# A helical minibinder against thioredoxin

The surface to cover lies around the active-site loop of a bacterial thioredoxin from the Terrabacteria group. It offers an exposed tryptophan, an acidic rim and a neighboring stretch of prolines and valines. Our 94-residue minibinder lays its second and third helices across it. Every structure and every change in binding here is a computer prediction, not an experimental observation.

The target sequence: MSKLDITSFEDFKEKIAGNETVLVDFYAVWCGPCKMTAPIIEEIAAEAQDFKVYKVDVDNVPDAAVAYGVSSIPTIISFKGGKEHARHIGYGDKNTLLALLK

The starting binder: NKEFKDFEEFLEFYKEITSDLEEELEEIVENGYSKEELEDLLDEWLAEHAEFKEYAEEFAGAIDAGSEEYDELTDILVRFLRIYQRIKDLLENQ

Predicted complex (target, then binder):
């Protein structure tokens, strides 16, 4: 479990609600493409200056996944002002995922 | 409690479990559902999903990204999520 993990739906709602841009990686621990995406998400998080990065294990926080219609994993969603801004479904390289912030 | 000989047996079992949950939900909705019936189904969903998660995590080290087995696991997860969403939506309409 990464320090980026959100572990409750209440915390998820709080984390996305601010004025900052928030990038969220929806994943499951058994998901191979999610494992390939994880180090990229960690790298983006380590370099983030004007946005926040979190992860949601859809098996642990199904409410967050259903609230945003996550029907495939990984799904990476950017939030601006508490609202979904963009999403990428499946494996994505760093440039692809950073583009979600634009 | 459950023991699976291999990953294929595990997948077939949870395909059947999600199908059974879907059928039960359909029957409850068709016959005029009650809050109690939906809460009982949610309890069943929670128990089955927790076991699915445990076994999926156990098999995770043996499954290659992009394999058919992987796609089947994802399909099962999606079915669990759809059932969950449906139950929660119906409970909110009570």
């Amino acid at each position: 479990m990464s320090k980026l993990d959100i572990t409750s739906f209440e915390d998820f709602k709080e984390k996305i609600a601010g004025n900052e841009t928030v990038l969220v990686d929806f994943y499951a621990v058994w998901c191979g493409p999610c494992k390939m995406t994880a180090p990229i998400i960690e790298e983006i998080a380590a370099e983030a200056q004007d946005f926040k990065v979190y992860k949601v294990d859809v098996d642990n926080v199904p409410d967050a996944a259903v609230a945003y219609g996550v029907s495939s994993i990984p799904t990476i969603i950017s939030f601006k002002g508490g609202k979904e801004h963009a999403r990428h479904i499946g494996y994505g390289d760093k440039n692809t995922l950073l583009a979600l912030l634009k | 409690n459950k023991e699976f000989k291999d990953f294929e047996e595990f997948l077939e079992f949870y395909k059947e479990i999600t199908s059974d949950l879907e059928e039960e939900l359909e029957e409850i909705v068709e016959n005029g559902y009650s809050k109690e019936e939906l809460e009982d189904l949610l309890d069943e969903w929670l128990a089955e999903h927790a076991e699915f998660k445990e076994y999926a995590e156990e098999f995770a080290g043996a499954i290659d990204a992009g394999s058919e087995e992987y796609d089947e696991l994802t399909d099962i997860l999606v079915r669990f999520l759809r059932i969950y969403q449906r139950i929660k939506d119906l409970l909110e309409n009570q």

Each mutant is built on the best design so far and compared with it. Replacements always refer to the binder.

## Helix 2 and the acidic rim

We begin with K53R/E69D, which far outperforms the starting binder in silico. On helix 2, R53 keeps the lysine's packing against target D59 and hydrogen bond to N60, and adds a salt bridge to D57. Binder E57 also stops crowding that like-charged aspartate. Position 69 has no lasting contact either way, so arginine's reach is the likelier explanation. Both replacements stay.

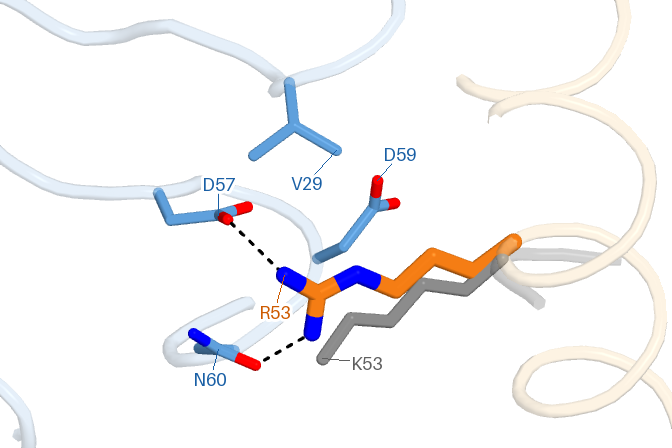
K53R beside target V29, D57, D59 and N60, with the old side chain gray, the new one orange and target residues blue. Here and below, any dashes link polar atoms that lie close in one sampled model; only those that persist from model to model count as bonds in the text.

## Helix 3 across the hydrophobic surface

L73F/L77I scores far below the best design so far. Both helix 3 leucines rest on target W30, and L77 also reaches target V58 and I73. The mutant cannot be placed reliably, but a rigid ring or a branch near the backbone may fit poorly here.

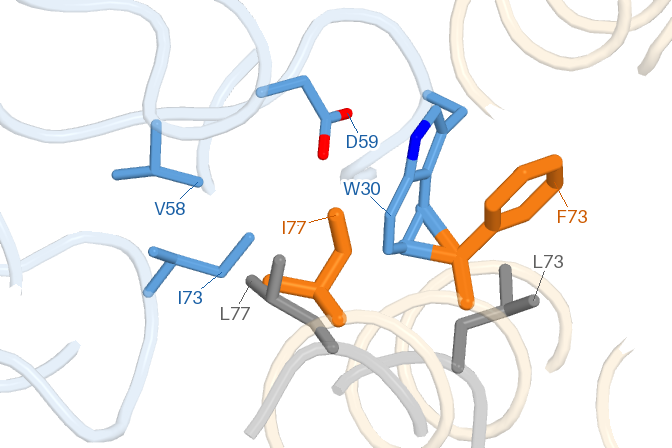
L73F and L77I with target W30, V58, D59 and I73.

For L73G/Y84F, the predicted effect is strongly negative, and the binding mode is uncertain. Glycine removes the side chain that meets target W30 and tends to weaken helices. Phenylalanine lacks the hydroxyl with which Y84 can hydrogen-bond to target D63. Either loss could matter.

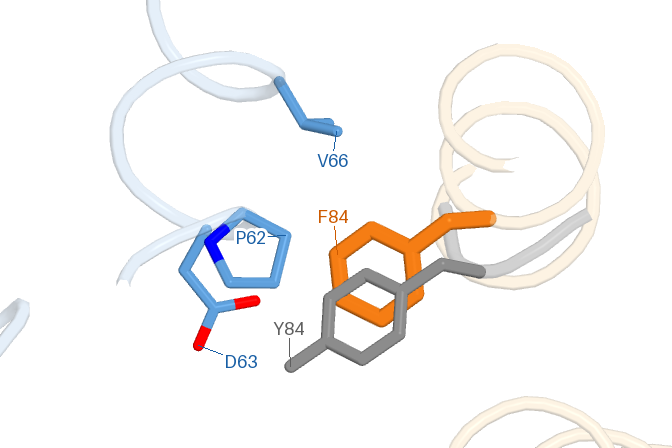
Y84F with target P62, D63 and V66.

I63L/A65L/V78I outperforms the best design so far by a wide margin in silico. The two loop positions have no persistent target contact, I78 lies against target S71 as valine did, and binder E57 now touches target W30. Snugger packing is conceivable, though these contacts hardly explain so large a gain. We carry all three forward.

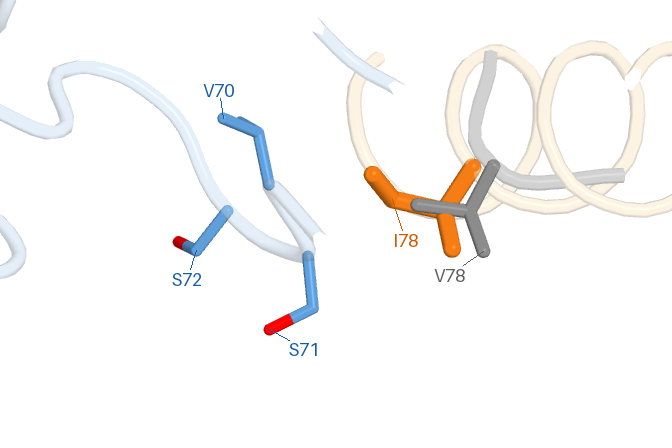
V78I with target V70, S71 and S72.

D6S/E37S/Q85Y scores below that new design. Positions 6 and 37 stay clear of the target, and Y85, late in helix 3, simply inherits glutamine's contact with target V66. The ring finds no new partner, and the contacts leave the decline unexplained.

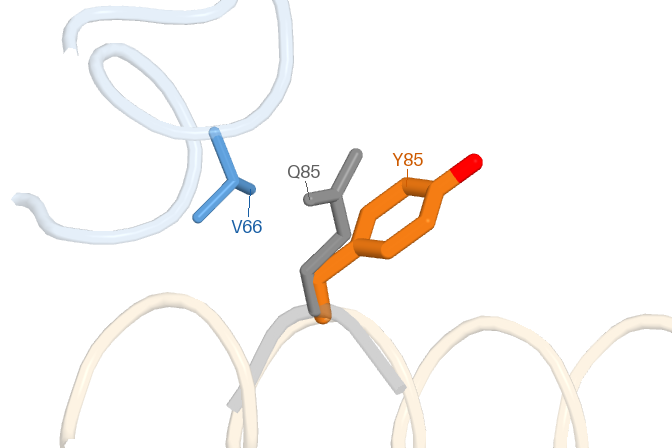
Q85Y with target V66.

A56L/L73I/L81I underperforms badly in silico, with no dependable placement. Binder A56 and L73 both meet target W30, while L81 covers target P62 and V66. A larger residue at 56 might crowd the tryptophan, and isoleucine suits a helix less well than leucine.

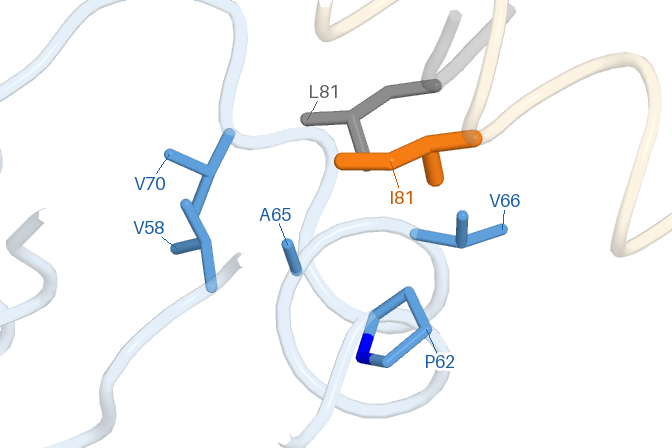
L81I with target V58, P62, A65, V66 and V70.

The predicted effect of L73F/L77Y/K88R is also strongly negative. Two aromatic rings replace the leucines against target W30, while arginine preserves the charge that pairs K88 with target D63. Crowding seems plausible, but there is no trustworthy structure to confirm it.

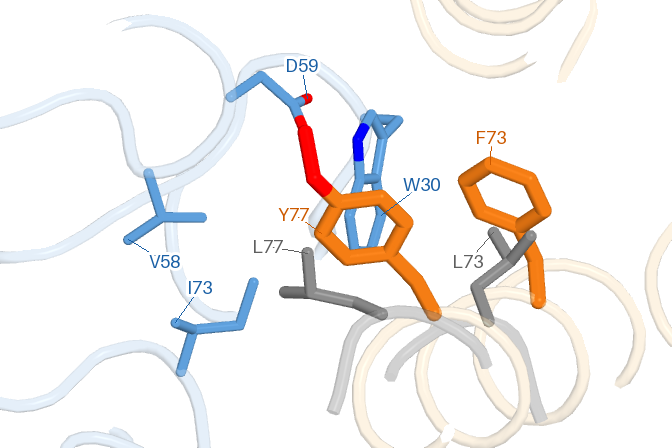
L73F and L77Y with target W30, V58, D59 and I73.

L73M/L81A/Q85Y scores above the best design so far. Flexible M73 keeps the contact with target W30. A81 holds on to target P62 but releases V66, and Y85 spreads over target D63, V66 and A67. Tyrosine reached only V66 when leucine stood one turn away, so alanine may make room for the ring.

Elsewhere, binder R53 gains a salt bridge to target D59, Y70 gains packing on W30, and T74 meets S72. In exchange, binder W45 leaves target P62, L77 leaves target I73, and Y84 loses its hydrogen bond to D63. The three replacements go forward together.

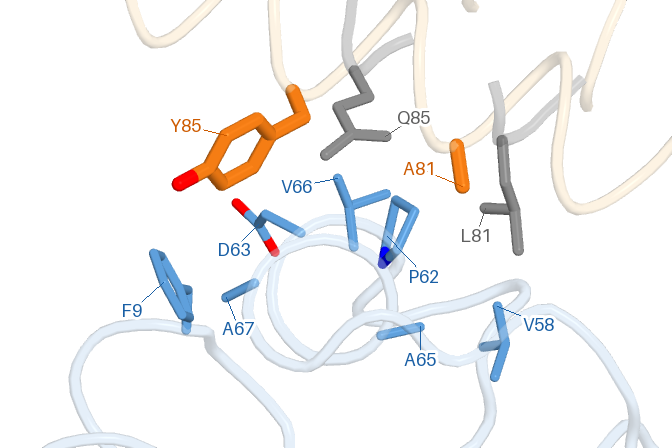
L81A and Q85Y with target F9, V58, P62, D63, A65, V66 and A67.

## Around the tryptophan and the adjoining loops

A56D/E57M/R82V falls far below this design in predicted score and yields no clear binding mode. Binder A56 lies on target W30, E57 on V29 and W30, and R82 on V66. Burying aspartate against the tryptophan could be costly, though the other replacements may contribute.

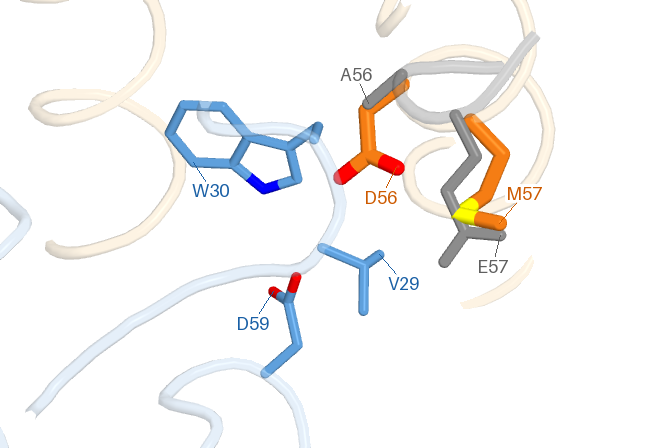
A56D and E57M with target V29, W30 and D59.

With S34K/R53K/T74M, the predicted effect is heavily negative. Loop position 34 stays off the target. Lysine at 53 loses the salt bridges to target D57 and D59, supporting the case for arginine. On helix 3, M74 adds target S71 to threonine's contacts with S72 and I73. Binder Y70 shifts from target G32 and P33 toward I73, and E57 leaves W30. The new contacts apparently do not repay the losses.

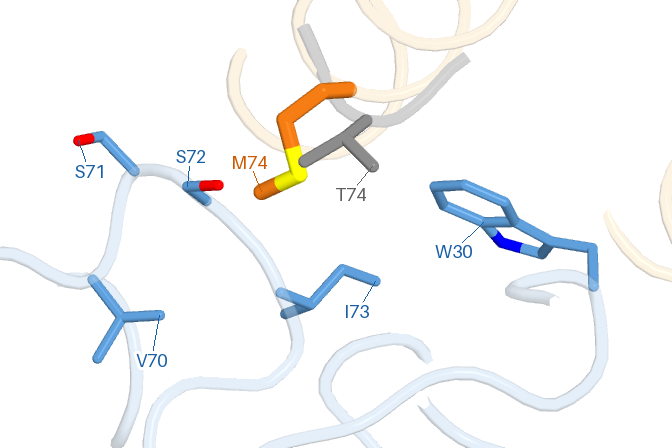
T74M with target W30, V70, S71, S72 and I73.

E57Q/M73D underperforms sharply in silico, and its position on the target is unresolved. Both original side chains touch target W30. Glutamine keeps roughly glutamate's shape, so the likelier problem is a short, charged aspartate where methionine supplied nonpolar surface.

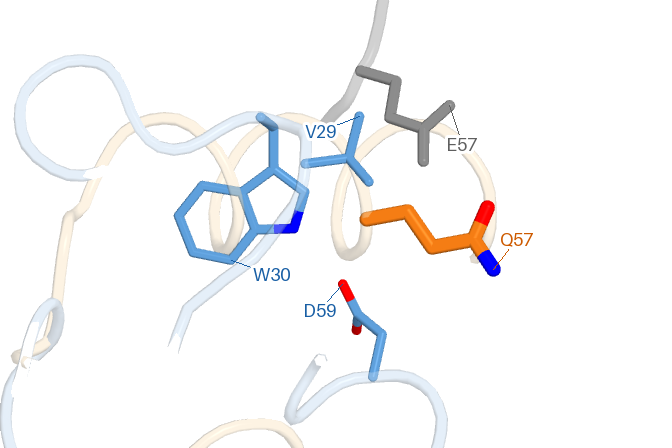
E57Q, laid onto the earlier design's pose, with target V29, W30 and D59.

M73R/R82H scores far lower than the best design so far, again without a reliable structure. Arginine brings a charge to methionine's place on target W30, and histidine shortens the side chain that reaches target V66. Neither can be blamed alone.

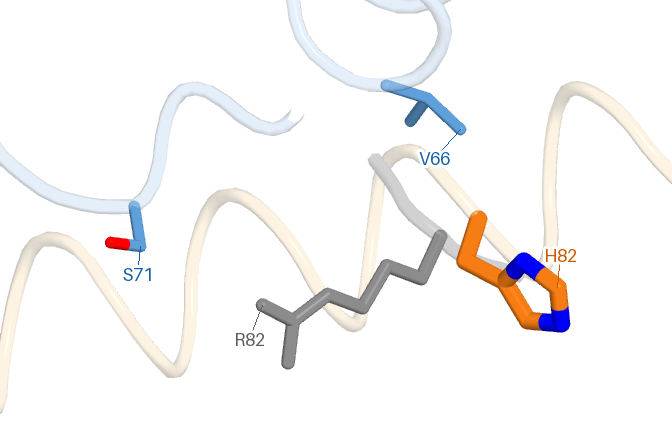
R82H with target V66 and S71.

For Y70T/T74W, the predicted effect is strongly negative and no convincing complex emerges. Binder Y70 covers the active-site loop from target W30 to P33, a span threonine is too small to match. Tryptophan may also overfill the space T74 occupies beside target S72 and I73.

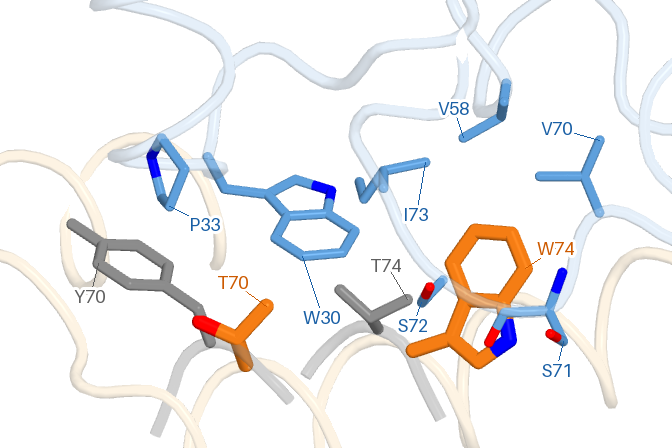
Y70T and T74W with target W30, P33, V58, V70, S71, S72 and I73.

## The two flanks of the interface

A81N/Y85R scores far below the best design so far. Alanine sat against target P62, whereas polar N81 only grazes this largely nonpolar patch. R85 keeps target V66 but gives up D63 and A67, forming no salt bridge. Binder L77 and R82 also lose contact with target D59 and V66, respectively, suggesting a looser helix 3.

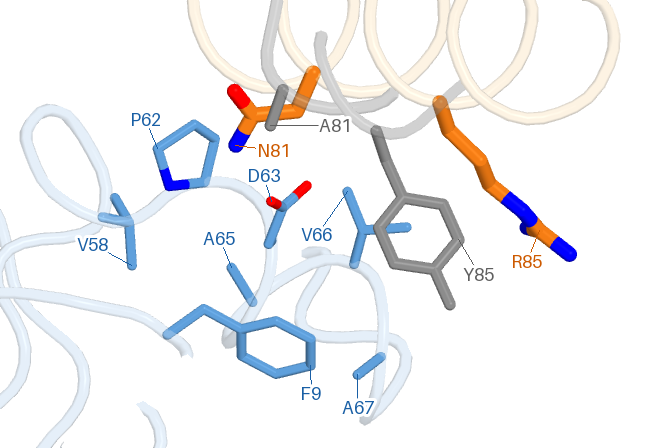
A81N and Y85R with target F9, V58, P62, D63, A65, V66 and A67.

H49F/R53I/A81E greatly underperforms in silico and cannot be positioned with confidence. Hydrophobic side chains cannot supply H49's hydrogen bond to target D59 or R53's salt bridges. Glutamate at 81 also brings negative charge toward target P62 and its acidic neighbor D63.

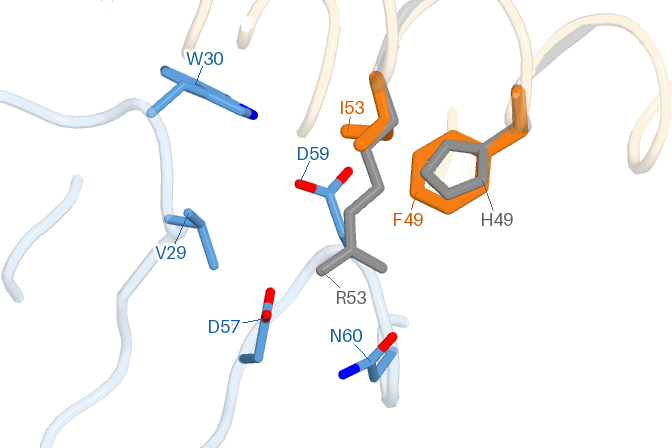
H49F and R53I, laid onto the earlier design's pose, with target V29, W30, D57, D59 and N60.

The predicted effect of R53I/A56V is likewise strongly negative, with an uncertain binding mode. Isoleucine again removes the charge facing target D57 and D59, while valine adds bulk where alanine meets target W30. Their shares cannot be separated.

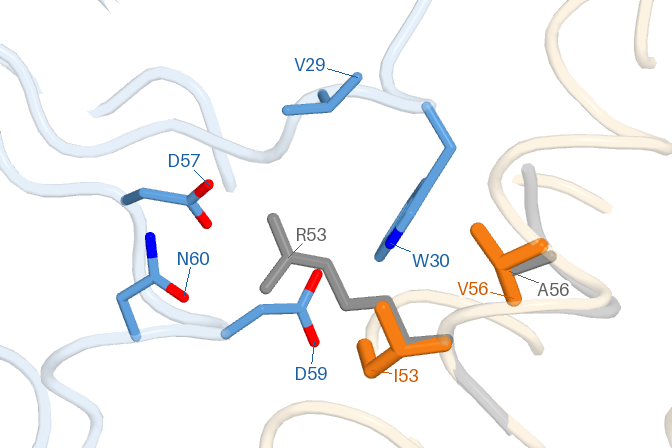
R53I and A56V, laid onto the earlier design's pose, with target V29, W30, D57, D59 and N60.

Y70V/T74M/Y85F scores far beneath the best design so far. Binder V70 retains target W30 and C31 but trades G32 and P33 for I73. M74 leaves target S72 and reaches V58, V70 and S71, while F85 has no stable contact. Binder H49 and R53 lose their hydrogen bond and salt bridges to the rim aspartates, as though the whole binder has shifted.

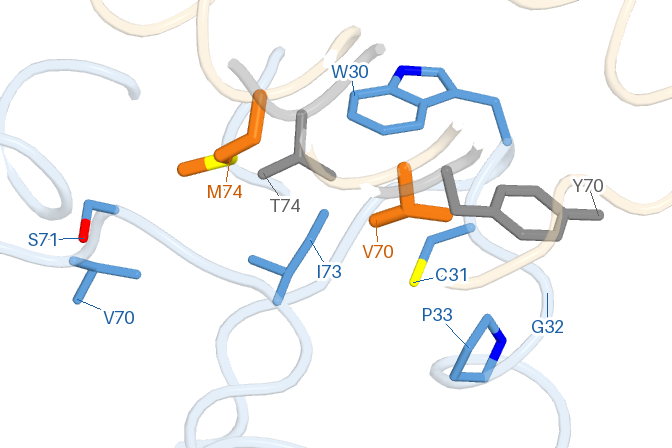
Y70V and T74M with target W30, C31, G32, P33, V70, S71 and I73.

Y70T/Y85D underperforms in silico. Of the active-site loop, T70 touches only target C31. D85 retains only target V66, which binder R82 no longer reaches. The smaller side chains cover less at both ends of helix 3, which probably explains the decline.

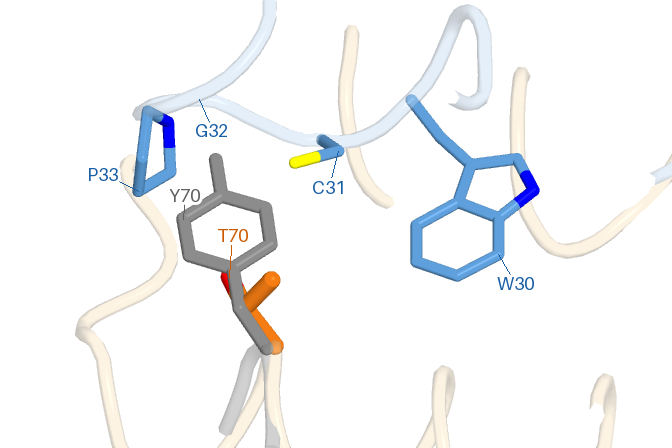
Y70T with target W30, C31, G32 and P33.

## The interface as a whole

The best design overall carries K53R/I63L/A65L/E69D/L73M/V78I/L81A/Q85Y. It far outperforms the starting binder in silico, and its interface is predicted with confidence.

Its sequence: NKEFKDFEEFLEFYKEITSDLEEELEEIVENGYSKEELEDLLDEWLAEHAEFREYAEEFAGALDLGSEDYDEMTDILIRFARIYYRIKDLLENQ

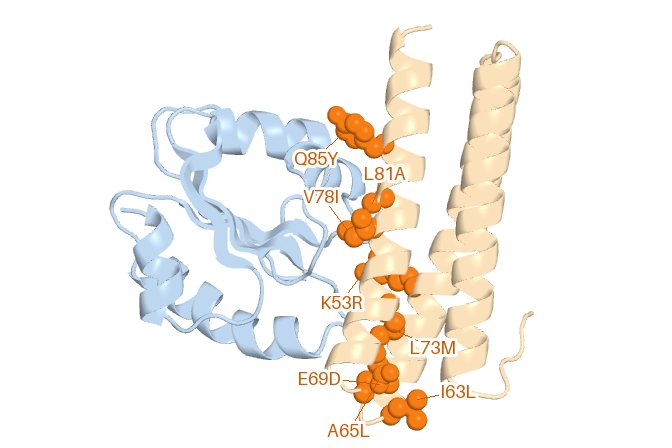
The whole final complex, with the target pale blue, the binder pale orange and side chains that differ from the start as orange spheres.

So what does this target want? Every mutant combines replacements, so the preferences at individual positions are inferences.

Around target W30, the predictions favor a close-fitting cradle: small alanines at binder 56 and 60, methionine or leucine at 73, leucine at 77, and tyrosine at 70 spanning the active-site loop. At the acidic rim, they favor arginine at 53 and a hydrogen-bonding histidine at 49. Along target S71 to I73, they favor isoleucine at 78 and compact threonine at 74. Over target P62 to A67, they favor alanine at 81 paired with tyrosine at 85, with R82 and Y84 alongside.

The predictions argue against enlarging 56 or 74, putting charge, rings or glycine at 73, shrinking 70, making 81 polar, and giving up the arginine that faces the target's aspartates.